Designing a minibinder against a Deinococcus DUF6916 protein

The surface this binder covers is a patch of beta strands and neighboring loops, where aromatic and aliphatic side chains lie among charged and polar ones. It belongs to a DUF6916 domain-containing protein from Deinococcus, and the 91-residue minibinder meets it with its third and fourth helices.

Target sequence: MSEQPDWTTLAWWTPRVDQVFRLTATDAAPPAAGLELRLAEASGTPDQPRPFRLLFVAAPGLFLPQSIYRLYSADSESEAMDIFLVPLQPDSAGTKFEAIFN

Starting binder: SLWAYRRLAEALRAERAAEAREIAREIIRRLLEEMERRGLTDDDPDIRYNRGNLRGFLETVERASDEELMLRAEGYVAFLRHVVRRFLARQ

Co-folded model of the target and the binder:
């Protein structure tokens, strides 16, 4: 009947707020392997698939440079999502990261 | 192309913001055009995400302050290189 939303739409992320996503290394960021991020917020216009914003939270003291990271959701380990993550504050933002979907 | 990334990185290191914006705009437009030419369209979620972000970067290049642009410079170059490596380099 209806097609399921995919990870490029807000509707895919909204029910996954508070879930943990695993990061694995990419060619650009090998030290990220085995790290976890929790999806703290997914915000956008409810009736529109894009644009929207994600806020991820990591363990205290974790610092990741702005780059592309490969994420896997707990409920779909076969679907790799290569997402550009931006740290929000230089010193304290090492525990928070933003992803923008346009 | 690889040489275009070098010119962008050089302009950013020299803090020549107007030149950097022009180069970035040119690179992004070329990337979007080349992806279209190769049939890399929004049907695929990975391609859709990256093309959407390229369009968002274009808007950011227009609106970000010089200071914000310089602060995010390495990330912008990294993302552009990522798009080339993932979708346009020899597979």
């Amino acid at each position: 009947m209806s097609e399921q939303p995919d990870w490029t739409t807000l509707a895919w992320w909204t029910p996954r707020v508070d879930q943990v996503f695993r990061l694995t290394a990419t060619d650009a960021a090998p030290p990220a392997a085995g790290l976890e991020l929790r999806l703290a917020e997914a915000s956008g216009t409810p009736d529109q698939p894009r644009p929207f914003r994600l806020l991820f939270v990591a363990a205290p003291g974790l610092f990741l440079p702005q780059s592309i990271y490969r994420l896997y959701s707990a409920d779909s380990e076969s679907e790799a999502m290569d997402i550009f993550l931006v740290p929000l504050q230089p010193d304290s933002a090492g525990t928070k990261f933003e992803a923008i979907f346009n | 192309s690889l040489w275009a990334y070098r010119r962008l990185a050089e302009a950013l290191r020299a803090e020549r913001a107007a030149e950097a914006r022009e180069i970035a705009r040119e690179i992004i437009r070329r990337l979007l055009e080349e992806m279209e030419r190769r049939g890399l369209t929004d049907d695929d979620p990975d391609i859709r995400y990256n093309r959407g972000n390229l369009r968002g970067f274009l808007e950011t290049v227009e609106r970000a302050s010089d200071e914000e642009l310089m602060l995010r410079a390495e990330g912008y170059v990294a993302f552009l290189r990522h798009v080339v490596r993932r979708f346009l380099a020899r597979q």

All structures and binding outcomes here are predictions from modeling, not measurements. Each step makes replacements in the working design, the best binder so far, and is compared with it. Unless a variant is kept, its replacements are discarded.

At the start, the binder's third helix sets Pro45 against target Asp6 and Trp7, Arg48 against Asp6 and Thr8, Tyr49 against Trp7, Ile83 and Phe101, and Phe57 against Phe84. The fourth contributes Phe79, His82 and Arg86.

Step 1 changes arginine 72 to methionine, phenylalanine 79 to tyrosine and arginine 86 to glutamine, and is predicted to bind far more weakly. No reliable complex emerges. Phe79 had rested on target Ile68 and Phe84, where a hydroxyl may fit poorly, and glutamine cannot keep Arg86's salt bridge to target Asp82.

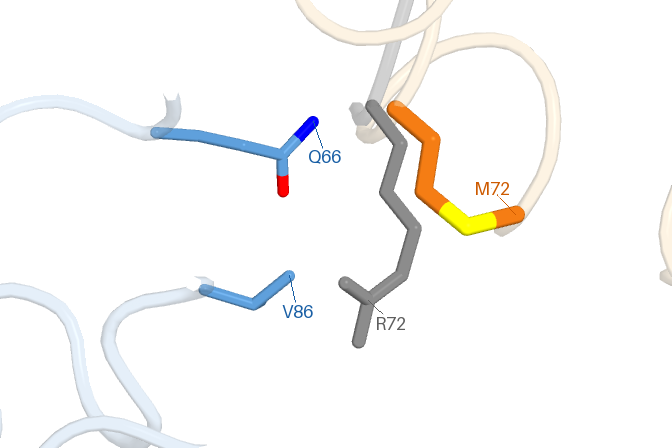
Arginine 72 to methionine, overlaid on the earlier pose near target Gln66 and Val86, with the old side chain gray, the new one orange and target residues blue. These views use one predicted model apiece and draw its polar contacts as dashes; a bond that most other predictions lack is treated as absent in the text.

Step 2, aspartate 46 to asparagine and asparagine 50 to alanine, is predicted to bind better. Asp46 only grazed target Trp7, whereas Asn46 lies against it and hydrogen bonds to the backbone of target Ala80 and Asp82. Shedding a negative charge near that aspartate may help. Position 50 makes no lasting contact either way, and binder His82 gains a hydrogen bond to target Asp82. Both replacements are kept.

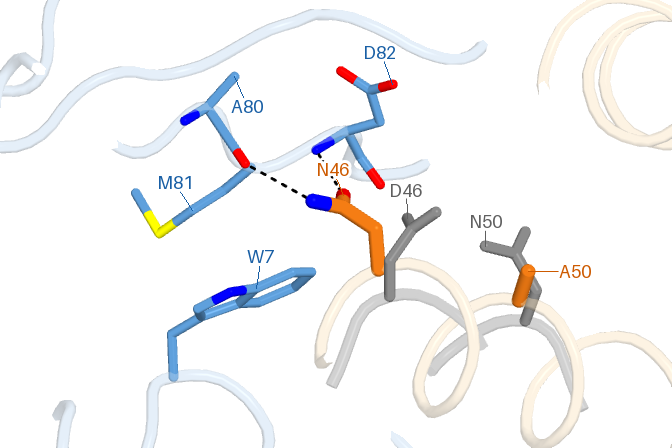
Aspartate 46 to asparagine and asparagine 50 to alanine, with target Trp7, Ala80 and Asp82.

Step 3 takes glycine 56 to asparagine and glycine 75 to proline, a pair strongly disfavored by the calculation. Asn56 reaches target Asn102 and Pro75 meets Gln66 and Phe84, but binder Phe57 leaves Phe84 and His82 loses its hydrogen bond. Proline lacks the backbone hydrogen a helix needs and may distort this one.

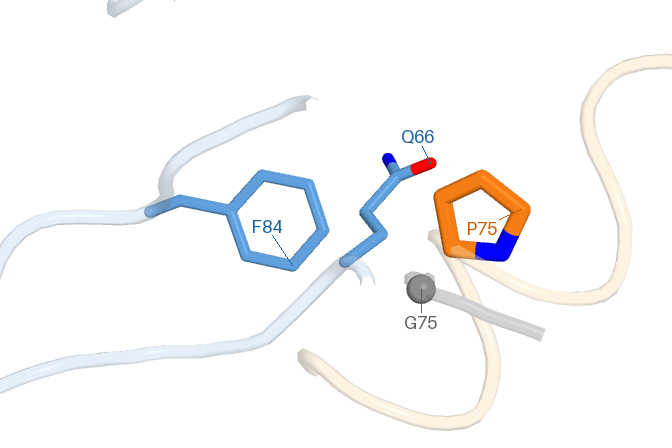
Glycine 75 to proline, beside target Gln66 and Phe84.

In step 4, asparagine 53 to methionine and histidine 82 to tyrosine are predicted to improve binding. Position 53 trades a hydrogen bond to target Asn102 for contact with Phe84, whose ring suits a flexible, nonpolar neighbor. Tyr82, like the histidine, lies against target Ile68 and hydrogen bonds to Asp82. Both join the working design, their separate contributions unknown.

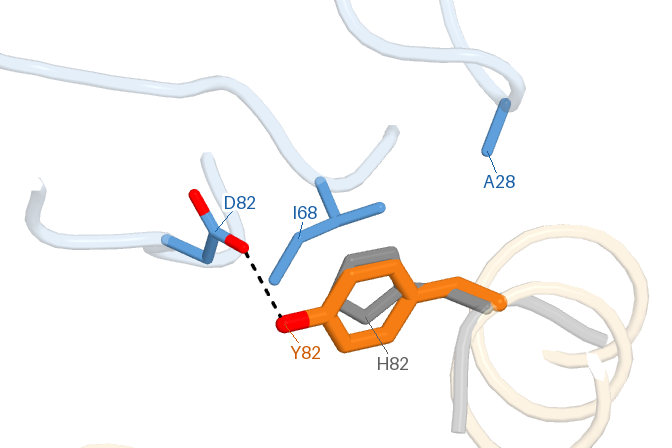
Histidine 82 to tyrosine, with target Ala28, Ile68 and Asp82.

With tyrosine 49 to glutamine and phenylalanine 57 to leucine, step 5 is predicted to bind much worse. The model cannot place it with confidence. Tyr49 had touched target Trp7, Ile83 and Phe101 while hydrogen bonding to the Phe84 backbone, and Phe57 lay against Phe84. Smaller side chains probably cannot fill in for these rings.

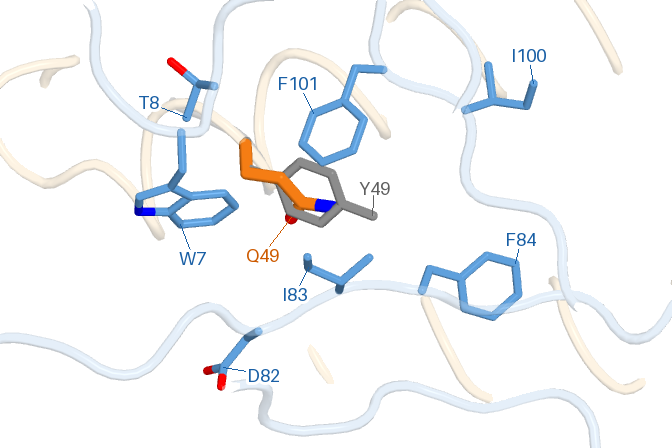
Tyrosine 49 to glutamine, among target Trp7, Ile83, Phe84 and Phe101.

Step 6, tyrosine 82 to tryptophan and arginine 85 to tyrosine, is predicted to impair binding greatly. Tryptophan still covers target Ile68 and Asp82 but makes no hydrogen bond to the aspartate. Position 85 gives up a faint contact with target Asp27, and binder Gly52 loses its backbone hydrogen bond to Asn102.

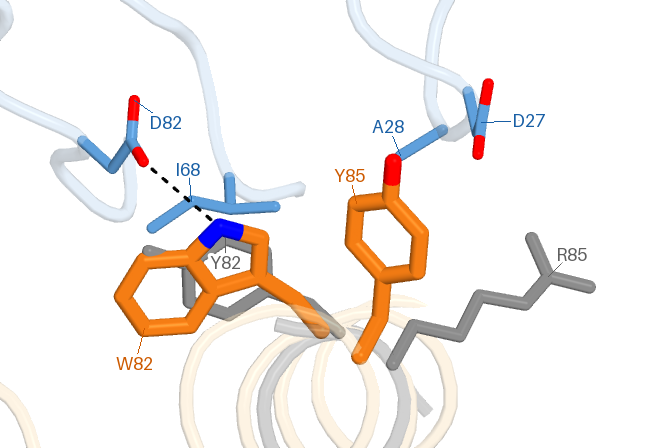
Tyrosine 82 to tryptophan and arginine 85 to tyrosine, near target Asp27, Ile68 and Asp82.

Step 7 combines tyrosine 49 to histidine, glycine 52 to asparagine and phenylalanine 57 to isoleucine, and is predicted to bind far more weakly. The shorter histidine keeps target Trp7 and Phe101 but misses Ile83 and the Phe84 backbone. Asn52 touches target Arg50 instead of bonding to Asn102, and neither Ile57 nor Met53 holds on to Phe84.

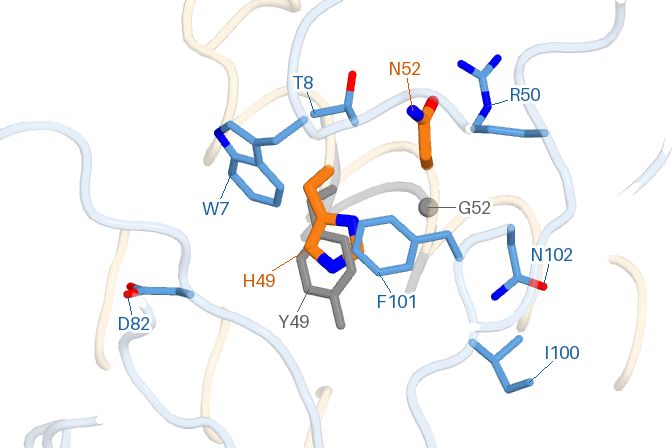
Tyrosine 49 to histidine and glycine 52 to asparagine, with target Trp7, Arg50, Phe101 and Asn102.

Methionine 53 to proline and phenylalanine 79 to leucine, in step 8, are heavily disfavored by the calculation. The complex becomes uncertain. Both original residues touched target Phe84, and the proline may also disrupt the third helix.

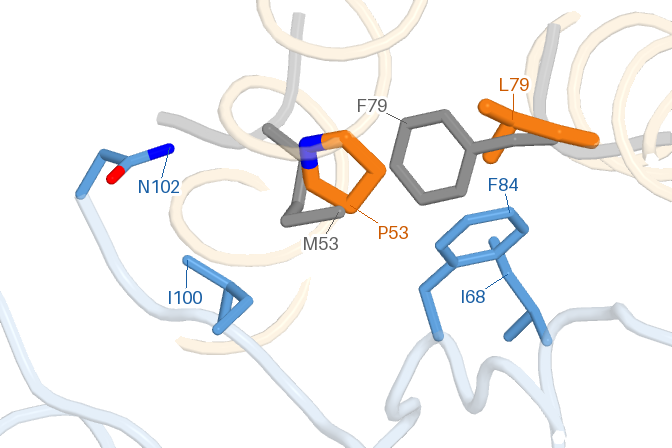
Phenylalanine 79 to leucine and methionine 53 to proline, near target Ile68 and Phe84.

Step 9 changes methionine 53 to tryptophan and tyrosine 82 to asparagine, and is predicted to bind much worse. No dependable arrangement is found. Tryptophan may be too bulky beside target Phe84, and asparagine too short to span Ile68 and Asp82.

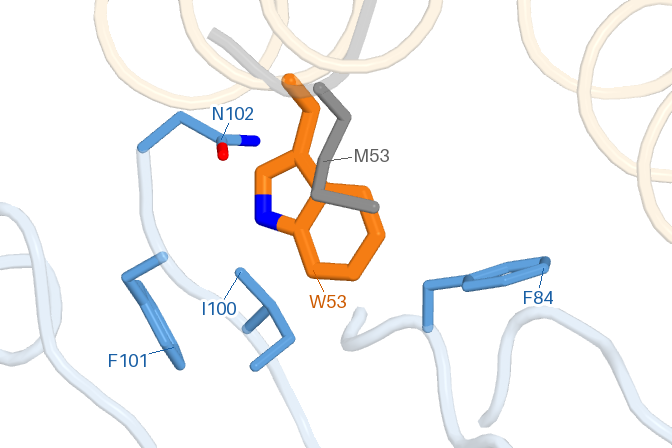
Methionine 53 to tryptophan, overlaid on the earlier pose near target Phe84 and Phe101.

In step 10, proline 45 to valine and arginine 72 to glycine are predicted to impair binding severely. The model settles on no clear position. Pro45 had nestled against target Asp6 and Trp7, a fit valine may not reproduce. Arg72 only brushed target Gln66, but glycine could loosen its helix.

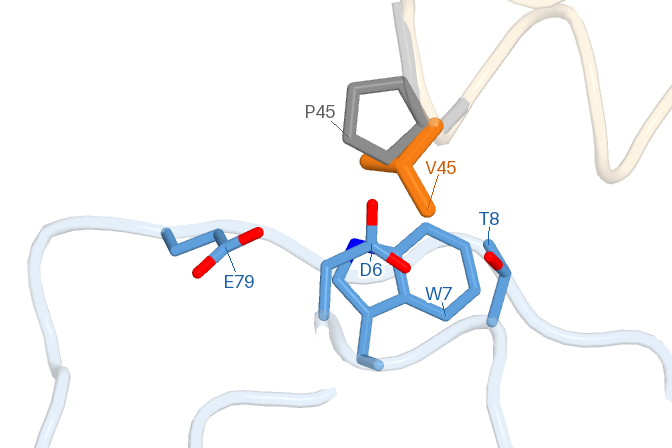
Proline 45 to valine, overlaid on the earlier pose beside target Asp6 and Trp7.

Step 11 pairs phenylalanine 57 to asparagine with tyrosine 82 to tryptophan, and is predicted to bind far more weakly. Tryptophan again lacks the hydrogen bond to target Asp82. The small, polar Asn57 falls away from target Phe84, as does Met53, and Gly52's bond to Asn102 disappears.

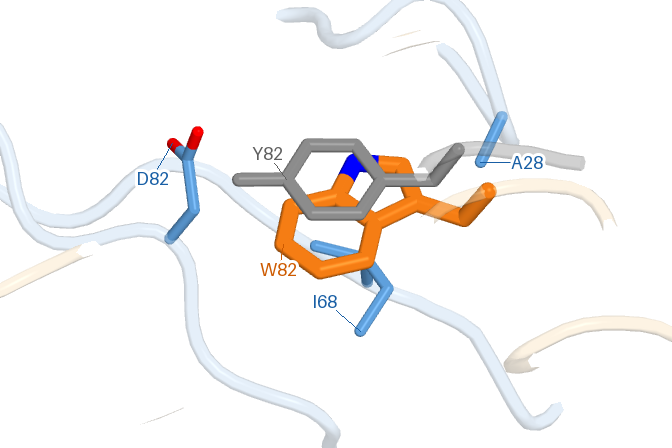
Tyrosine 82 to tryptophan, with target Ala28, Ile68 and Asp82.

Step 12, phenylalanine 57 to glutamate and arginine 72 to valine, is strongly disfavored by the calculation. The backbone of Val72 gains a hydrogen bond to target Gln66, but Glu57 abandons Phe84. A carboxylate is probably a poor substitute for a ring against that nonpolar surface.

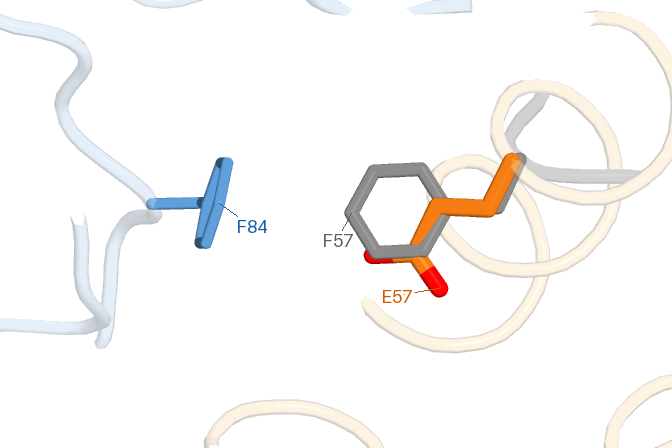
Phenylalanine 57 to glutamate, beside target Phe84.

Step 13 makes asparagine 46 to glutamate, phenylalanine 57 to isoleucine and alanine 78 to leucine, and is predicted to bind much worse. The binder moves on the target, none of the new side chains stays in touch, and Arg48 no longer rests on target Thr8. Losing the contact with Phe84 and restoring a negative charge at position 46 may both contribute.

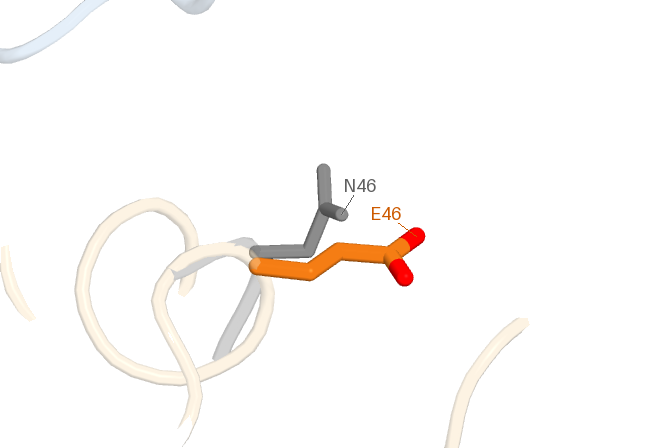
Asparagine 46 to glutamate, with the old binder overlaid on the new pose and no target residue close enough to draw.

In step 14, tyrosine 49 to glycine, alanine 78 to isoleucine and phenylalanine 79 to leucine are predicted to impair binding greatly. Glycine leaves only glancing contacts where the tyrosine sat. Met53 now reaches target Ile83 and Phe101, apparently without compensating. Ile78 merely skims the surface, Leu79 keeps target Phe84 but loses Ile68, and Phe57 lets go of Phe84.

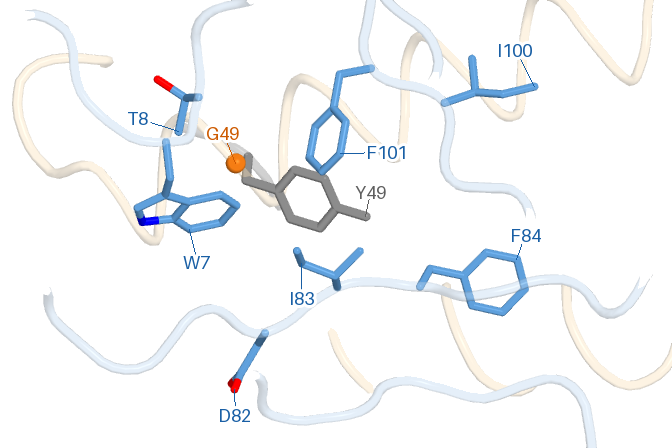
Tyrosine 49 to glycine, among target Trp7, Ile83, Phe84 and Phe101.

Step 15, alanine 78 to arginine and arginine 85 to glutamine, is predicted to bind about equally well. Where the old residues hardly met the target, Arg78 touches Pro65 and hydrogen bonds to the Gln66 backbone, and Gln85 bonds to Asp27. Such polar contacts may do little more than replace bonds to water. The working design stays unchanged.

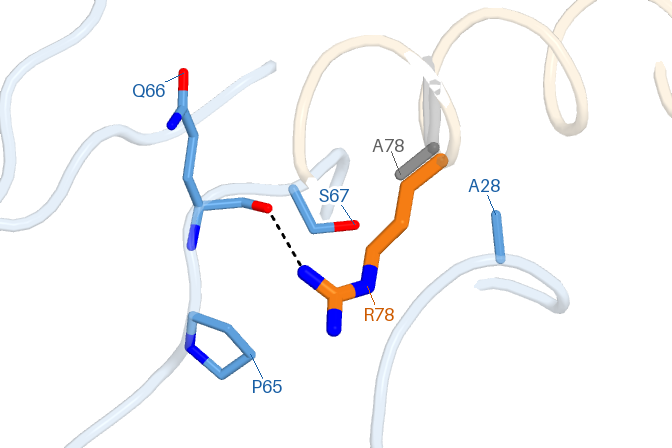
Alanine 78 to arginine, near target Pro65, Gln66 and Ser67.

Arginine 48 to glutamate, tyrosine 49 to phenylalanine and alanine 78 to tyrosine make up step 16, which is predicted to bind far more weakly. No trustworthy complex results. Glutamate puts a negative charge where Arg48 formed a salt bridge with target Asp6, and phenylalanine lacks the hydroxyl that presumably bonded to the Phe84 backbone.

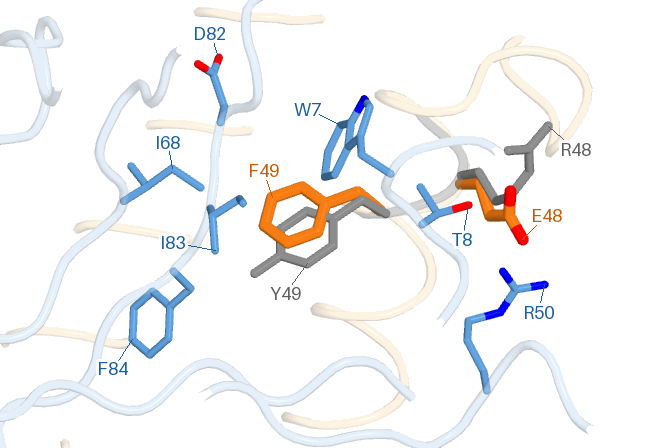
Tyrosine 49 to phenylalanine and arginine 48 to glutamate, overlaid on the earlier pose near target Trp7, Thr8 and Phe84.

Step 17 takes glutamate 15 to glycine, asparagine 46 to glycine and glycine 56 to isoleucine, and is predicted to bind more tightly. Ile56 lies against target Asn102, which the glycine scarcely reached. Yet Gly46 gives up the asparagine's hold on target Trp7 and the Asp82 backbone, Gly52 loses its bond to Asn102, and position 15, in a loop, makes no lasting contact. The contacts do not fully explain the gain. All three replacements are kept.

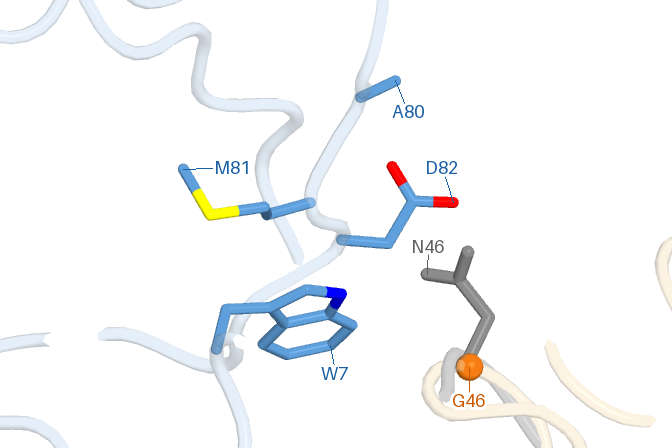
Asparagine 46 to glycine, with target Trp7, Ala80 and Asp82.

Step 18, tyrosine 49 to arginine, methionine 53 to arginine and phenylalanine 57 to tryptophan, is heavily disfavored by the calculation. The binder's placement is unresolved. All three original residues engaged target Phe84, and charges and a larger ring probably suit this hydrophobic area poorly.

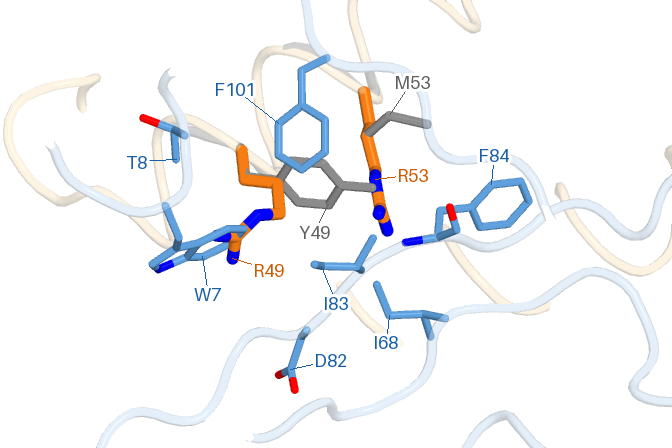
Tyrosine 49 to arginine and methionine 53 to arginine, overlaid on the earlier pose near target Trp7, Phe84 and Phe101.

In step 19, tyrosine 49 to phenylalanine and tyrosine 82 to lysine are predicted to impair binding severely. The model finds no convincing complex. Phe49 cannot offer a hydroxyl to the target's Phe84 backbone, and lysine, though opposite in charge to target Asp82, has no ring to lay against Ile68.

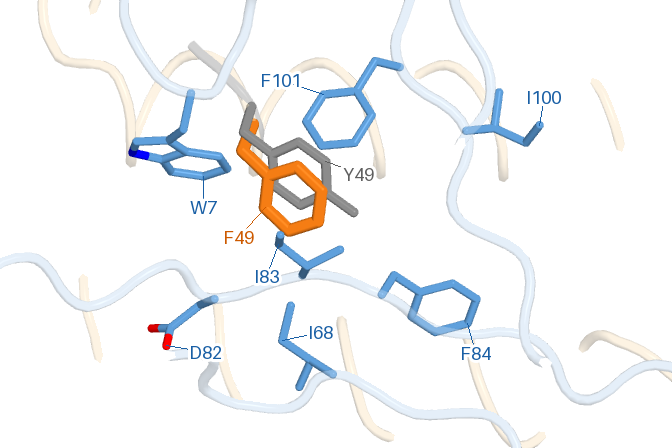
Tyrosine 49 to phenylalanine, overlaid on the earlier pose among target Trp7, Ile83, Phe84 and Phe101.

The best design is the one from step 17, carrying Gly15, Gly46, Ala50, Met53, Ile56 and Tyr82. It is predicted to bind far better than the start, with a confidently modeled interface.

Final binder: SLWAYRRLAEALRAGRAAEAREIAREIIRRLLEEMERRGLTDDDPGIRYARGMLRIFLETVERASDEELMLRAEGYVAFLRYVVRRFLARQ

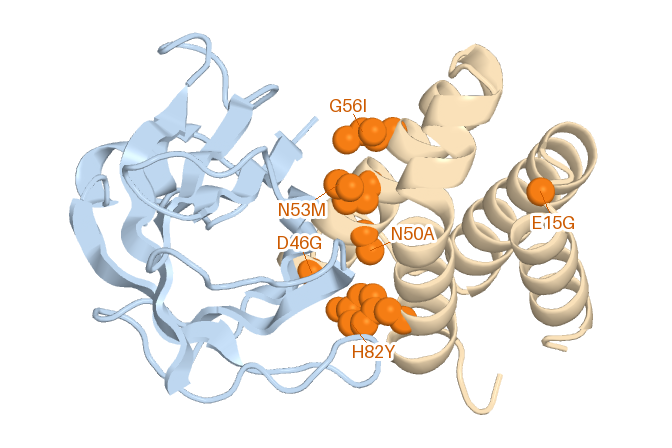
The final complex, with the target pale blue, the binder pale orange and side chains that differ from the start as orange spheres.

Because replacements always came in groups, the lessons for single positions are inferences. The predictions favor a hydrophobic cluster around target Phe84, made of binder Met53, Phe57 and Phe79, with Phe79 also covering Ile68. They favor tyrosine at 49, whose ring meets target Trp7, Ile83 and Phe101 while the residue hydrogen bonds to the Phe84 backbone. At 82, they favor a ring that both rests on target Ile68 and bonds to Asp82, as tyrosine and histidine do. Around the rim, the best design keeps Pro45 against target Trp7, a positive Arg48 by Asp6, an uncharged residue at 46 and Ile56 against Asn102.

The calculations argue against replacing Tyr49 or Phe57, putting negative charges at 46, 48 or 57, and adding prolines within the interface helices. Extra polar contacts from 78 and 85 bring no predicted gain, so the first priority is close nonpolar packing around target Phe84, together with the hydrogen bonds beside it.